Designing a nanobody against an anti-sigma factor antagonist

A leucine on a helix, close to small glycines and one turn from a lysine, marks the centre of this site on the anti-sigma factor antagonist from Bacillota. The binder is a nanobody, numbered sequentially along its chain rather than by an antibody scheme. No affinity measurements underlie what follows; structures and outcomes alike are predictions.

Target sequence: MENGANYKVRGTVLYALMPKEVDHHSSQEMKLGIAEARGKRKVTRLVFDFSKTDFMDSSGIGMILGRYKEMAAVGGEVFVKDASPRVKKILEMSGIYRIVQSWDGQNEERGR

Starting nanobody: EVQLVESGGGLVQAGGSLRLSCVASGITLENKVLAWYRQPPGNERDWVATILDDLTYYADSVKGRFTVSRDNAKNTLYLQMNSLEPEDTATYYCWDLGDDIWGQGTLVTVSS

The predicted pose of the binder on its target:
Amino acid sequence: MENGANYKVRGTVLYALMPKEVDHHSSQEMKLGIAEARGKRKVTRLVFDFSKTDFMDSSGIGMILGRYKEMAAVGGEVFVKDASPRVKKILEMSGIYRIVQSWDGQNEERGR
Amino acid sequence: EVQLVESGGGLVQAGGSLRLSCVASGITLENKVLAWYRQPPGNERDWVATILDDLTYYADSVKGRFTVSRDNAKNTLYLQMNSLEPEDTATYYCWDLGDDIWGQGTLVTVSS
């Protein structure tokens, strides 16, 4: 249905709602969308929400790692939310969970 | 034709060091998400380290002992392994996550 990413800021938390398919094209669009959102507001936590994502290839991993580097440079944090088993597999294969965290209900409550 | 070729494995005593190399042909490693994996005898492949540009991160079991690096001029990925332990015995593989290409592996044996 919807294939685009959406961005919301609540407090200092930027939520990036990932598209149905995260590929090279959508990853490049997301780099720009996140940069724009961060340029408008102070962001200390960036959350990648995979709740509507069916598929992600390796370009999505590169996009997430690049954003991690940018956030870490300013003392910020990066999180993953609602990854399906399929999406979780490629995240795990990159080892990315050693440097990003799972976003849970306690985090969501604080980010309101 | 695209290949990744690992080398530098061998037999080493506990406490010793080795440097593994992974040379690419047919593709350029610069700006790629690259990883090292290892497969201990009789076990599945385990993630060791990932690199994207100057961002590096490691499995807990090797952090502080192993260093991943890249030389773009030589189109080569490296793994410097220090303070080796018998538990590090495995076949080590390099992986270009973006192109989903694996090397054939290089055997590291660490003796007591």

In the starting model, binder V33 in CDR1 and L52, L55 and Y57 in CDR2 surround that leucine, target L65. Binder D54 pairs with target K69, while CDR3 and the framework reach target M93 and S94. Each trial mutates the reference, the best design so far, and replaces it only by outperforming it.

What does L97N in CDR3 do?

Prediction: L97N greatly underperforms in silico. The leucine rests against target S58, I61 and S94, whereas the asparagine variant cannot be placed reliably. A polar amide probably suits this partly hydrophobic patch poorly.

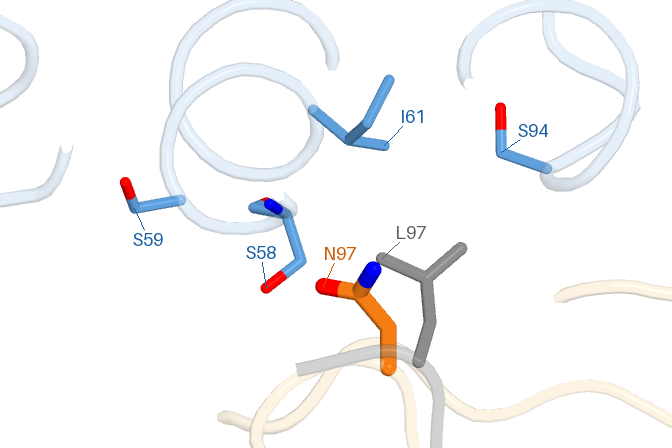
L97N is overlaid on the earlier pose, with the old side chain gray, the new one orange and target S58, S59, I61 and S94 blue. Dashes in these pictures mark polar contacts in a single prediction; the text goes by what most predictions agree on, which may be fewer bonds.

How does Y57N in CDR2 fare?

Prediction: Y57N is a large predicted loss. Tyrosine contacts target L65, G95, I96 and I99 and hydrogen-bonds to the S94 backbone. Asparagine is probably too short to do both jobs, and the modelled complex becomes uncertain.

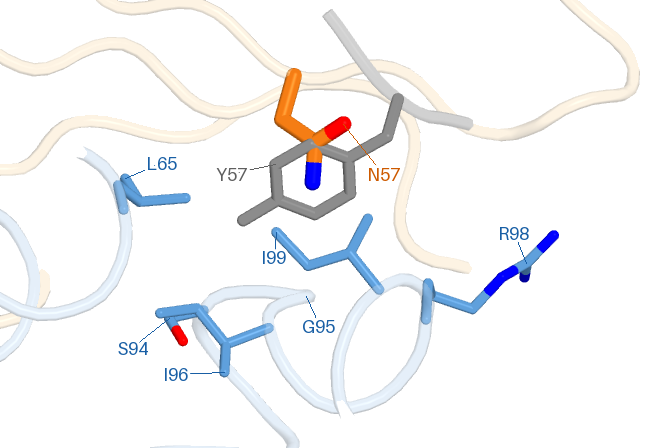
Y57N is shown with target L65, S94, G95, I96 and I99.

What follows from L55Y in CDR2?

Prediction: L55Y is predicted to diminish binding. Leucine touches target L65 and Y68; tyrosine keeps Y68 but trades L65 for K69 and I99. Binder V33 and L52 gain contacts, while W47 loses target S94 and G98 loses its backbone hydrogen bond to target S58, suggesting that the ring shifts the fit.

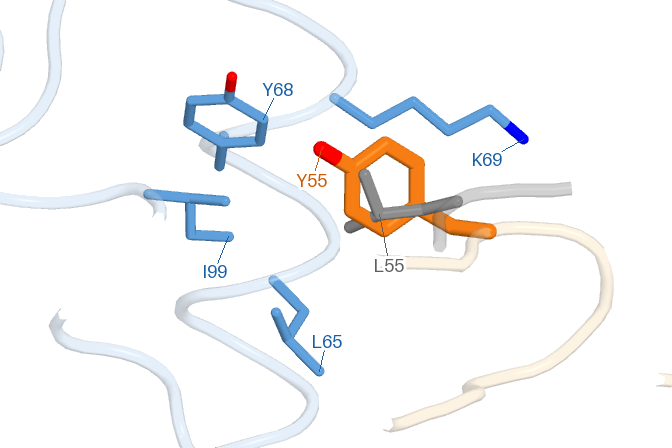
L55Y appears beside target L65, Y68, K69 and I99.

How does W95L in CDR3 compare with the reference?

Prediction: W95L is inferior by the score. Tryptophan lies against target M93, which the smaller leucine apparently cannot reach steadily. Binder L55 also loses target L65, and G98 loses its hydrogen bond to target S58.

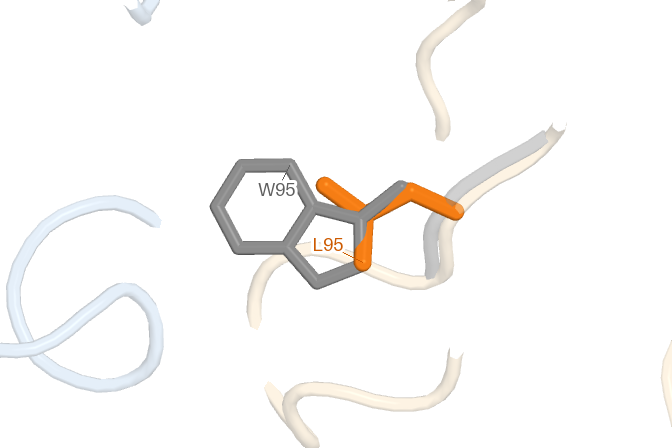
W95L is shown with the old binder overlaid on the new pose and no target residue near enough to draw.

What is the effect of L55W?

Prediction: With L55W, predicted binding is reduced. Like tyrosine, tryptophan meets target Y68, K69 and I99 but leaves L65. Binder V33 also loses target L65, and the D54 salt bridge breaks, so bulk here may disturb neighbouring interactions.

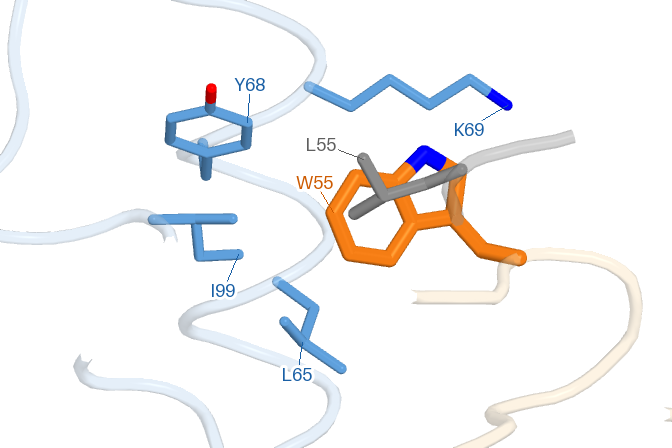
L55W is drawn with target L65, Y68, K69 and I99.

What happens with W95Y?

Prediction: W95Y underperforms in silico. The packing on target M93 disappears, and no lasting contact replaces it. An aromatic ring alone seems insufficient; the breadth of tryptophan probably matters.

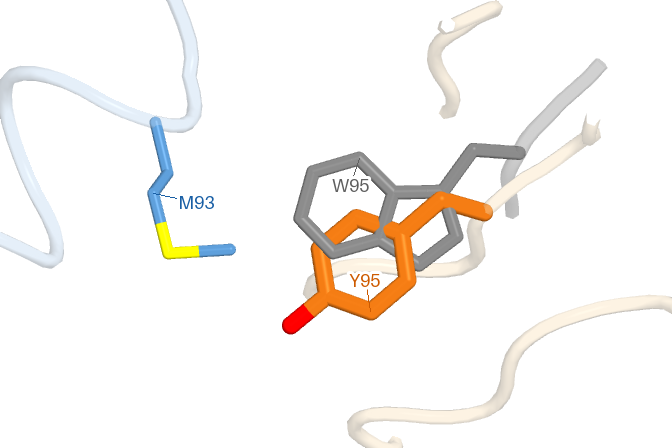
W95Y appears with target M93.

How does Y57K fare?

Prediction: Y57K is far inferior by the score, and no dependable binding arrangement emerges. Lysine is long, but it would put a flexible, charged chain where the ring covers target L65, I96 and I99, a likely mismatch.

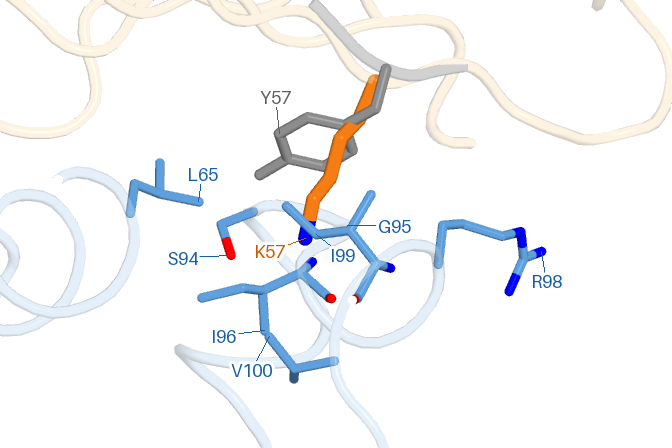
Y57K is superimposed on the earlier pose near target L65, S94, I96, R98 and I99.

What does D53E in CDR2 do?

Prediction: D53E is predicted to boost binding and becomes the reference. Aspartate only grazes target K69, whereas glutamate forms a salt bridge with it. The extra methylene plausibly brings the same negative charge within reach.

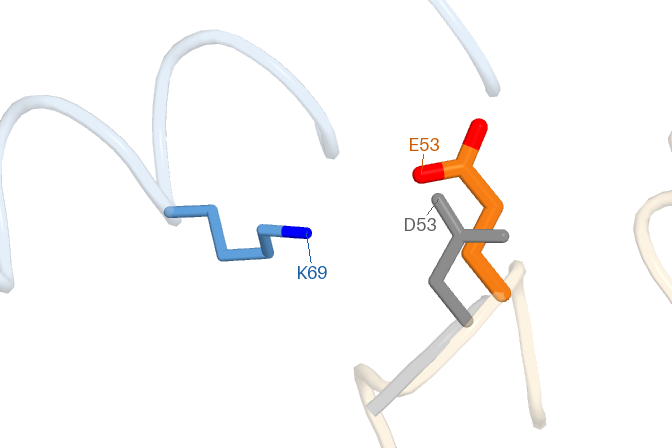
D53E is shown beside target K69.

What comes of Y57I?

Prediction: Y57I is a predicted loss. Isoleucine retains target I99 but gives up L65, G95, I96 and the hydrogen bond to S94. Hydrophobicity alone does not appear to replace tyrosine's reach and hydroxyl.

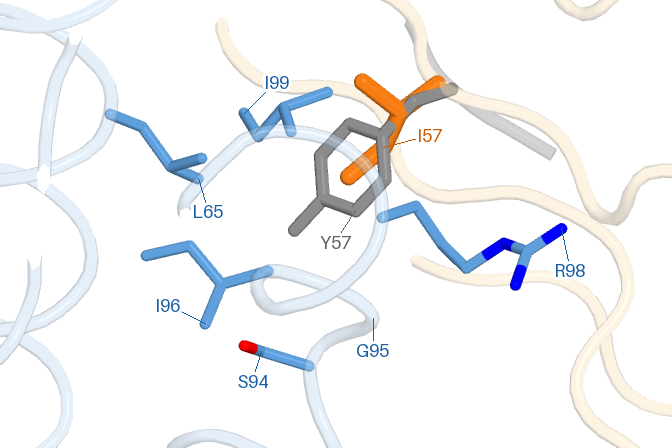
Y57I is drawn with target L65, S94, G95, I96 and I99.

How does L52R in CDR2 compare?

Prediction: L52R sharply reduces predicted binding. Leucine sits against target L65, while the arginine variant has no trustworthy placement. Burying a charge against this nonpolar stretch of helix is probably costly.

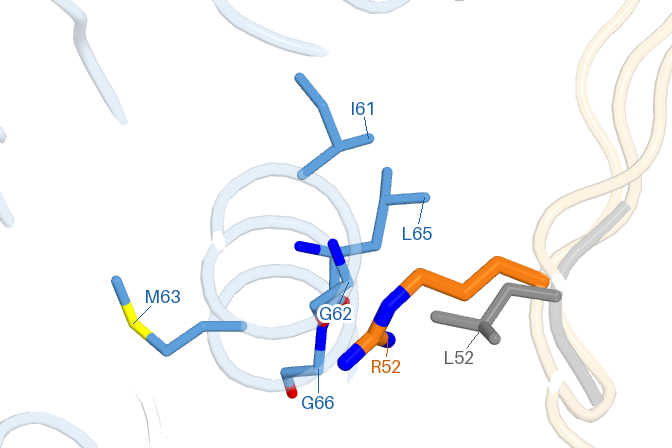
L52R is overlaid on the earlier pose near target I61, G62, L65 and G66.

What is the effect of L55I?

Prediction: L55I is superior by the score and joins D53E in the reference. Isoleucine keeps target L65 and exchanges Y68 for K69, although binder E53 loses its salt bridge to that lysine. The branched shape may fit the helix better, but the contacts alone do not explain the gain.

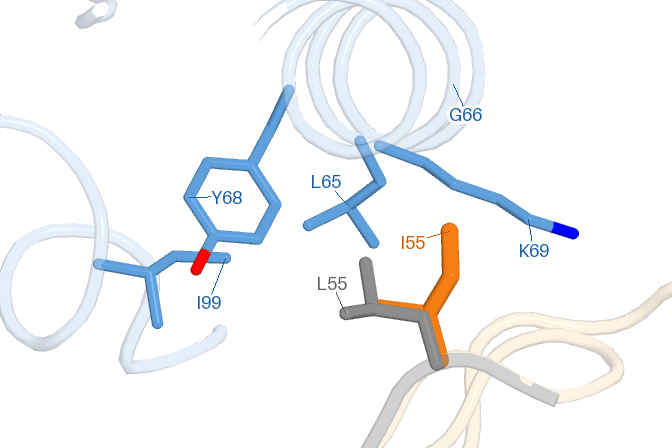
L55I appears with target L65, G66, Y68, K69 and I99.

What happens with Y57L?

Prediction: Y57L underperforms by a wide margin in silico. Leucine still touches target L65 and I99, but loses S94, G95 and I96, along with the backbone hydrogen bond. Again, an aliphatic side chain seems to do only part of tyrosine's work.

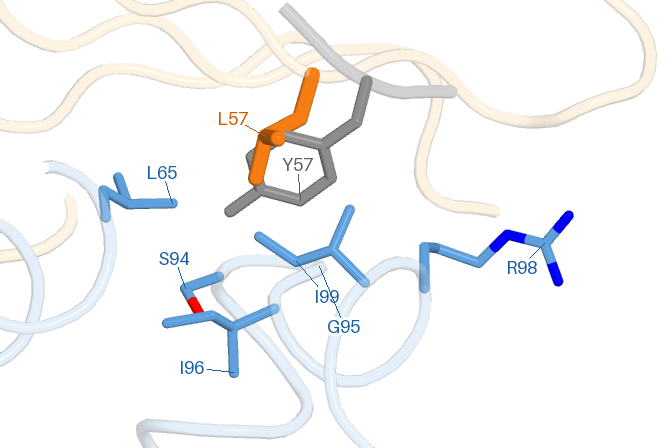
Y57L is shown with target L65, S94, G95, I96 and I99.

What follows from G98Y in CDR3?

Prediction: G98Y is predicted to diminish binding greatly. Glycine just brushes target S58, while tyrosine contacts H24, S58 and S59. Binder V33 gains target L65, but binder L97 loses target I90. The added contacts do not explain the result; the bulky ring may strain the loop.

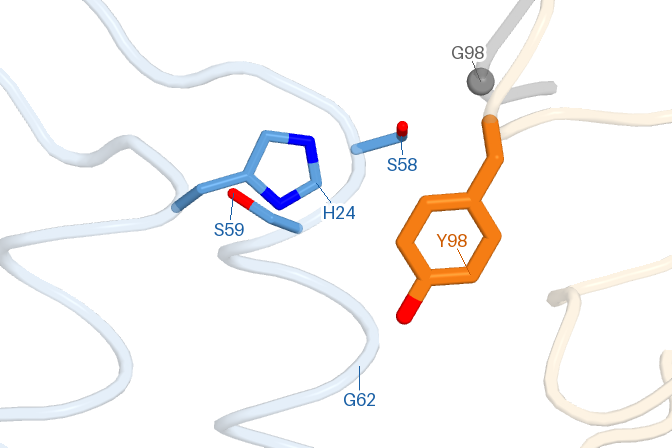
G98Y is drawn with target H24, S58, S59 and G62.

How does G98N fare?

Prediction: G98N leaves predicted binding essentially unchanged, and the reference keeps glycine. Asparagine likewise only skims target S58. Binder L97 loses target I90 here too, so that loss alone is unlikely to explain the tyrosine result.

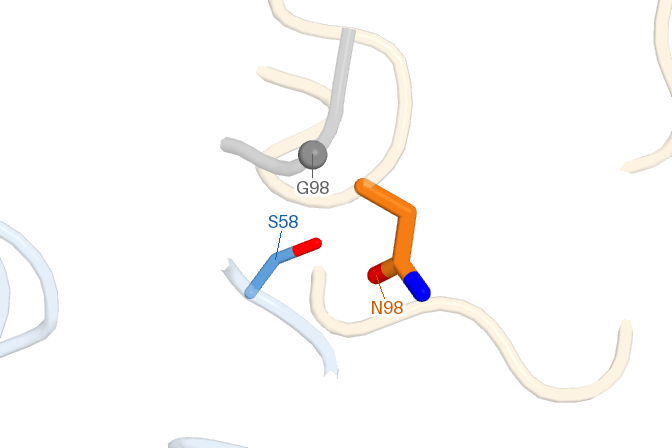
G98N appears beside target S58.

What does V33H in CDR1 do?

Prediction: V33H brings a large predicted loss. Valine contacts target I61 in the reference, and with histidine the docking is uncertain. A larger, more polar ring probably fits this hydrophobic spot poorly.

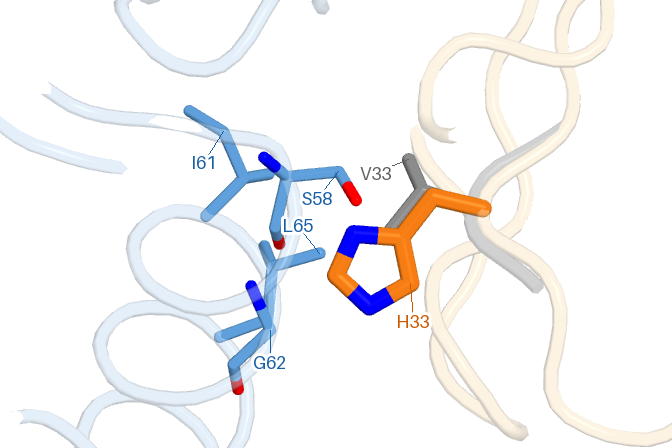
V33H is superimposed on the earlier pose near target S58, I61, G62 and L65.

What comes of I55Y?

Prediction: I55Y is far inferior by the score. Isoleucine's contacts with target L65 and K69 give way to Y68 alone. Binder W47 loses target S94 and D54 loses its salt bridge, again suggesting that a ring here unsettles the interface.

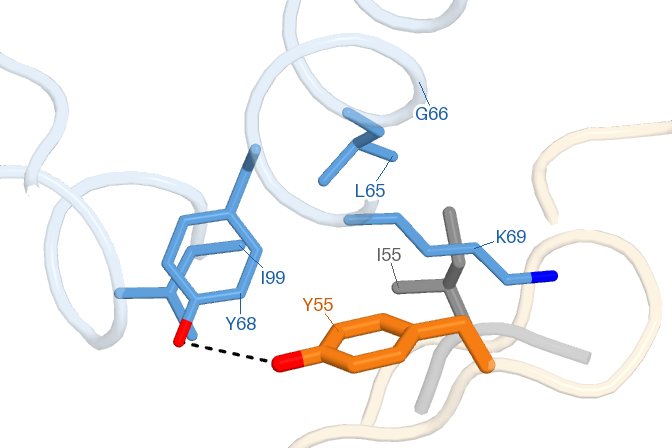
I55Y is shown with target L65, G66, Y68, K69 and I99.

How does D54V in CDR2 compare?

Prediction: With D54V, predicted binding is greatly reduced. Aspartate pairs with target K69, whereas valine makes no persistent contact. New packing between binder Y37 and target M93 apparently cannot offset the missing charge pair.

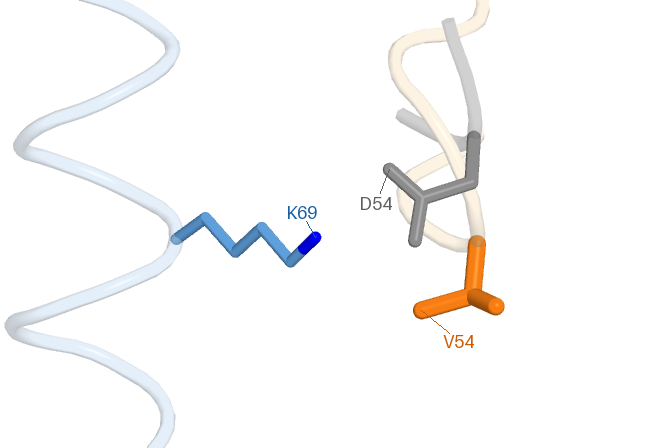
D54V is drawn with target K69.

What is the effect of L52W?

Prediction: L52W outperforms the reference in silico and replaces it. Leucine contacts target G62 and L65; tryptophan keeps both and adds G66. Glycines lack side chains, so they probably leave a flat stretch of helix for the broad ring to cover.

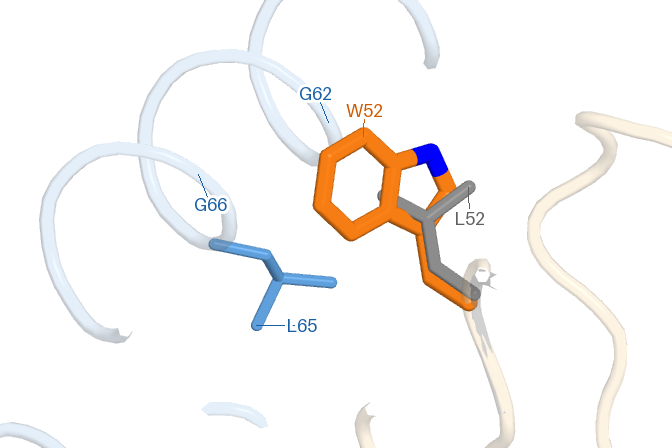
L52W appears with target G62, L65 and G66.

The best design overall carries L52W, D53E and L55I. It is far superior to the start by the score, and its interface is modelled with confidence.

Final nanobody: EVQLVESGGGLVQAGGSLRLSCVASGITLENKVLAWYRQPPGNERDWVATIWEDITYYADSVKGRFTVSRDNAKNTLYLQMNSLEPEDTATYYCWDLGDDIWGQGTLVTVSS

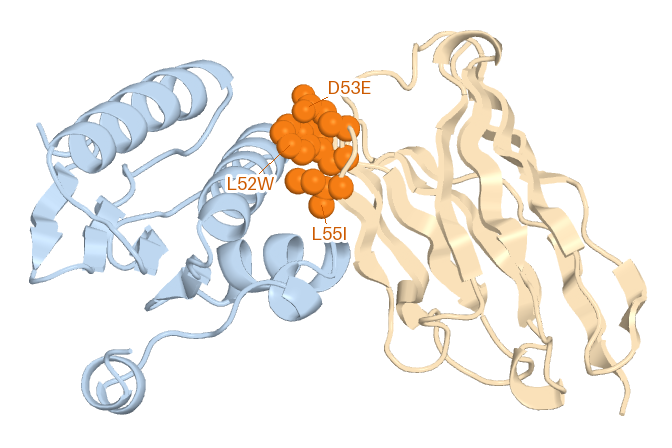
The final complex shows the target in pale blue and the binder in pale orange, with side chains that differ from the start as orange spheres.

The predictions favor a binder that covers target L65 and its neighbours with closely fitting, largely nonpolar side chains: tryptophan at 52 over the glycines, isoleucine at 55, and tyrosine at 57 to combine packing with a backbone hydrogen bond. They also favor keeping binder V33 and L97, with W95 against target M93. Near target K69, they prefer aspartate at 54 and glutamate at 53, although only D54 retains its salt bridge in the final model. The untested framework adds hydrogen bonds from Y37 and T50 to the target backbone, packing from W47, and a salt bridge from D60 to target R98.

The predictions disfavor aromatic rings at binder position 55, tyrosine at 98, smaller replacements for W95, and removing the charge at 54. They also weigh against histidine at 33, arginine at 52, asparagine at 97, and every tested substitute for Y57.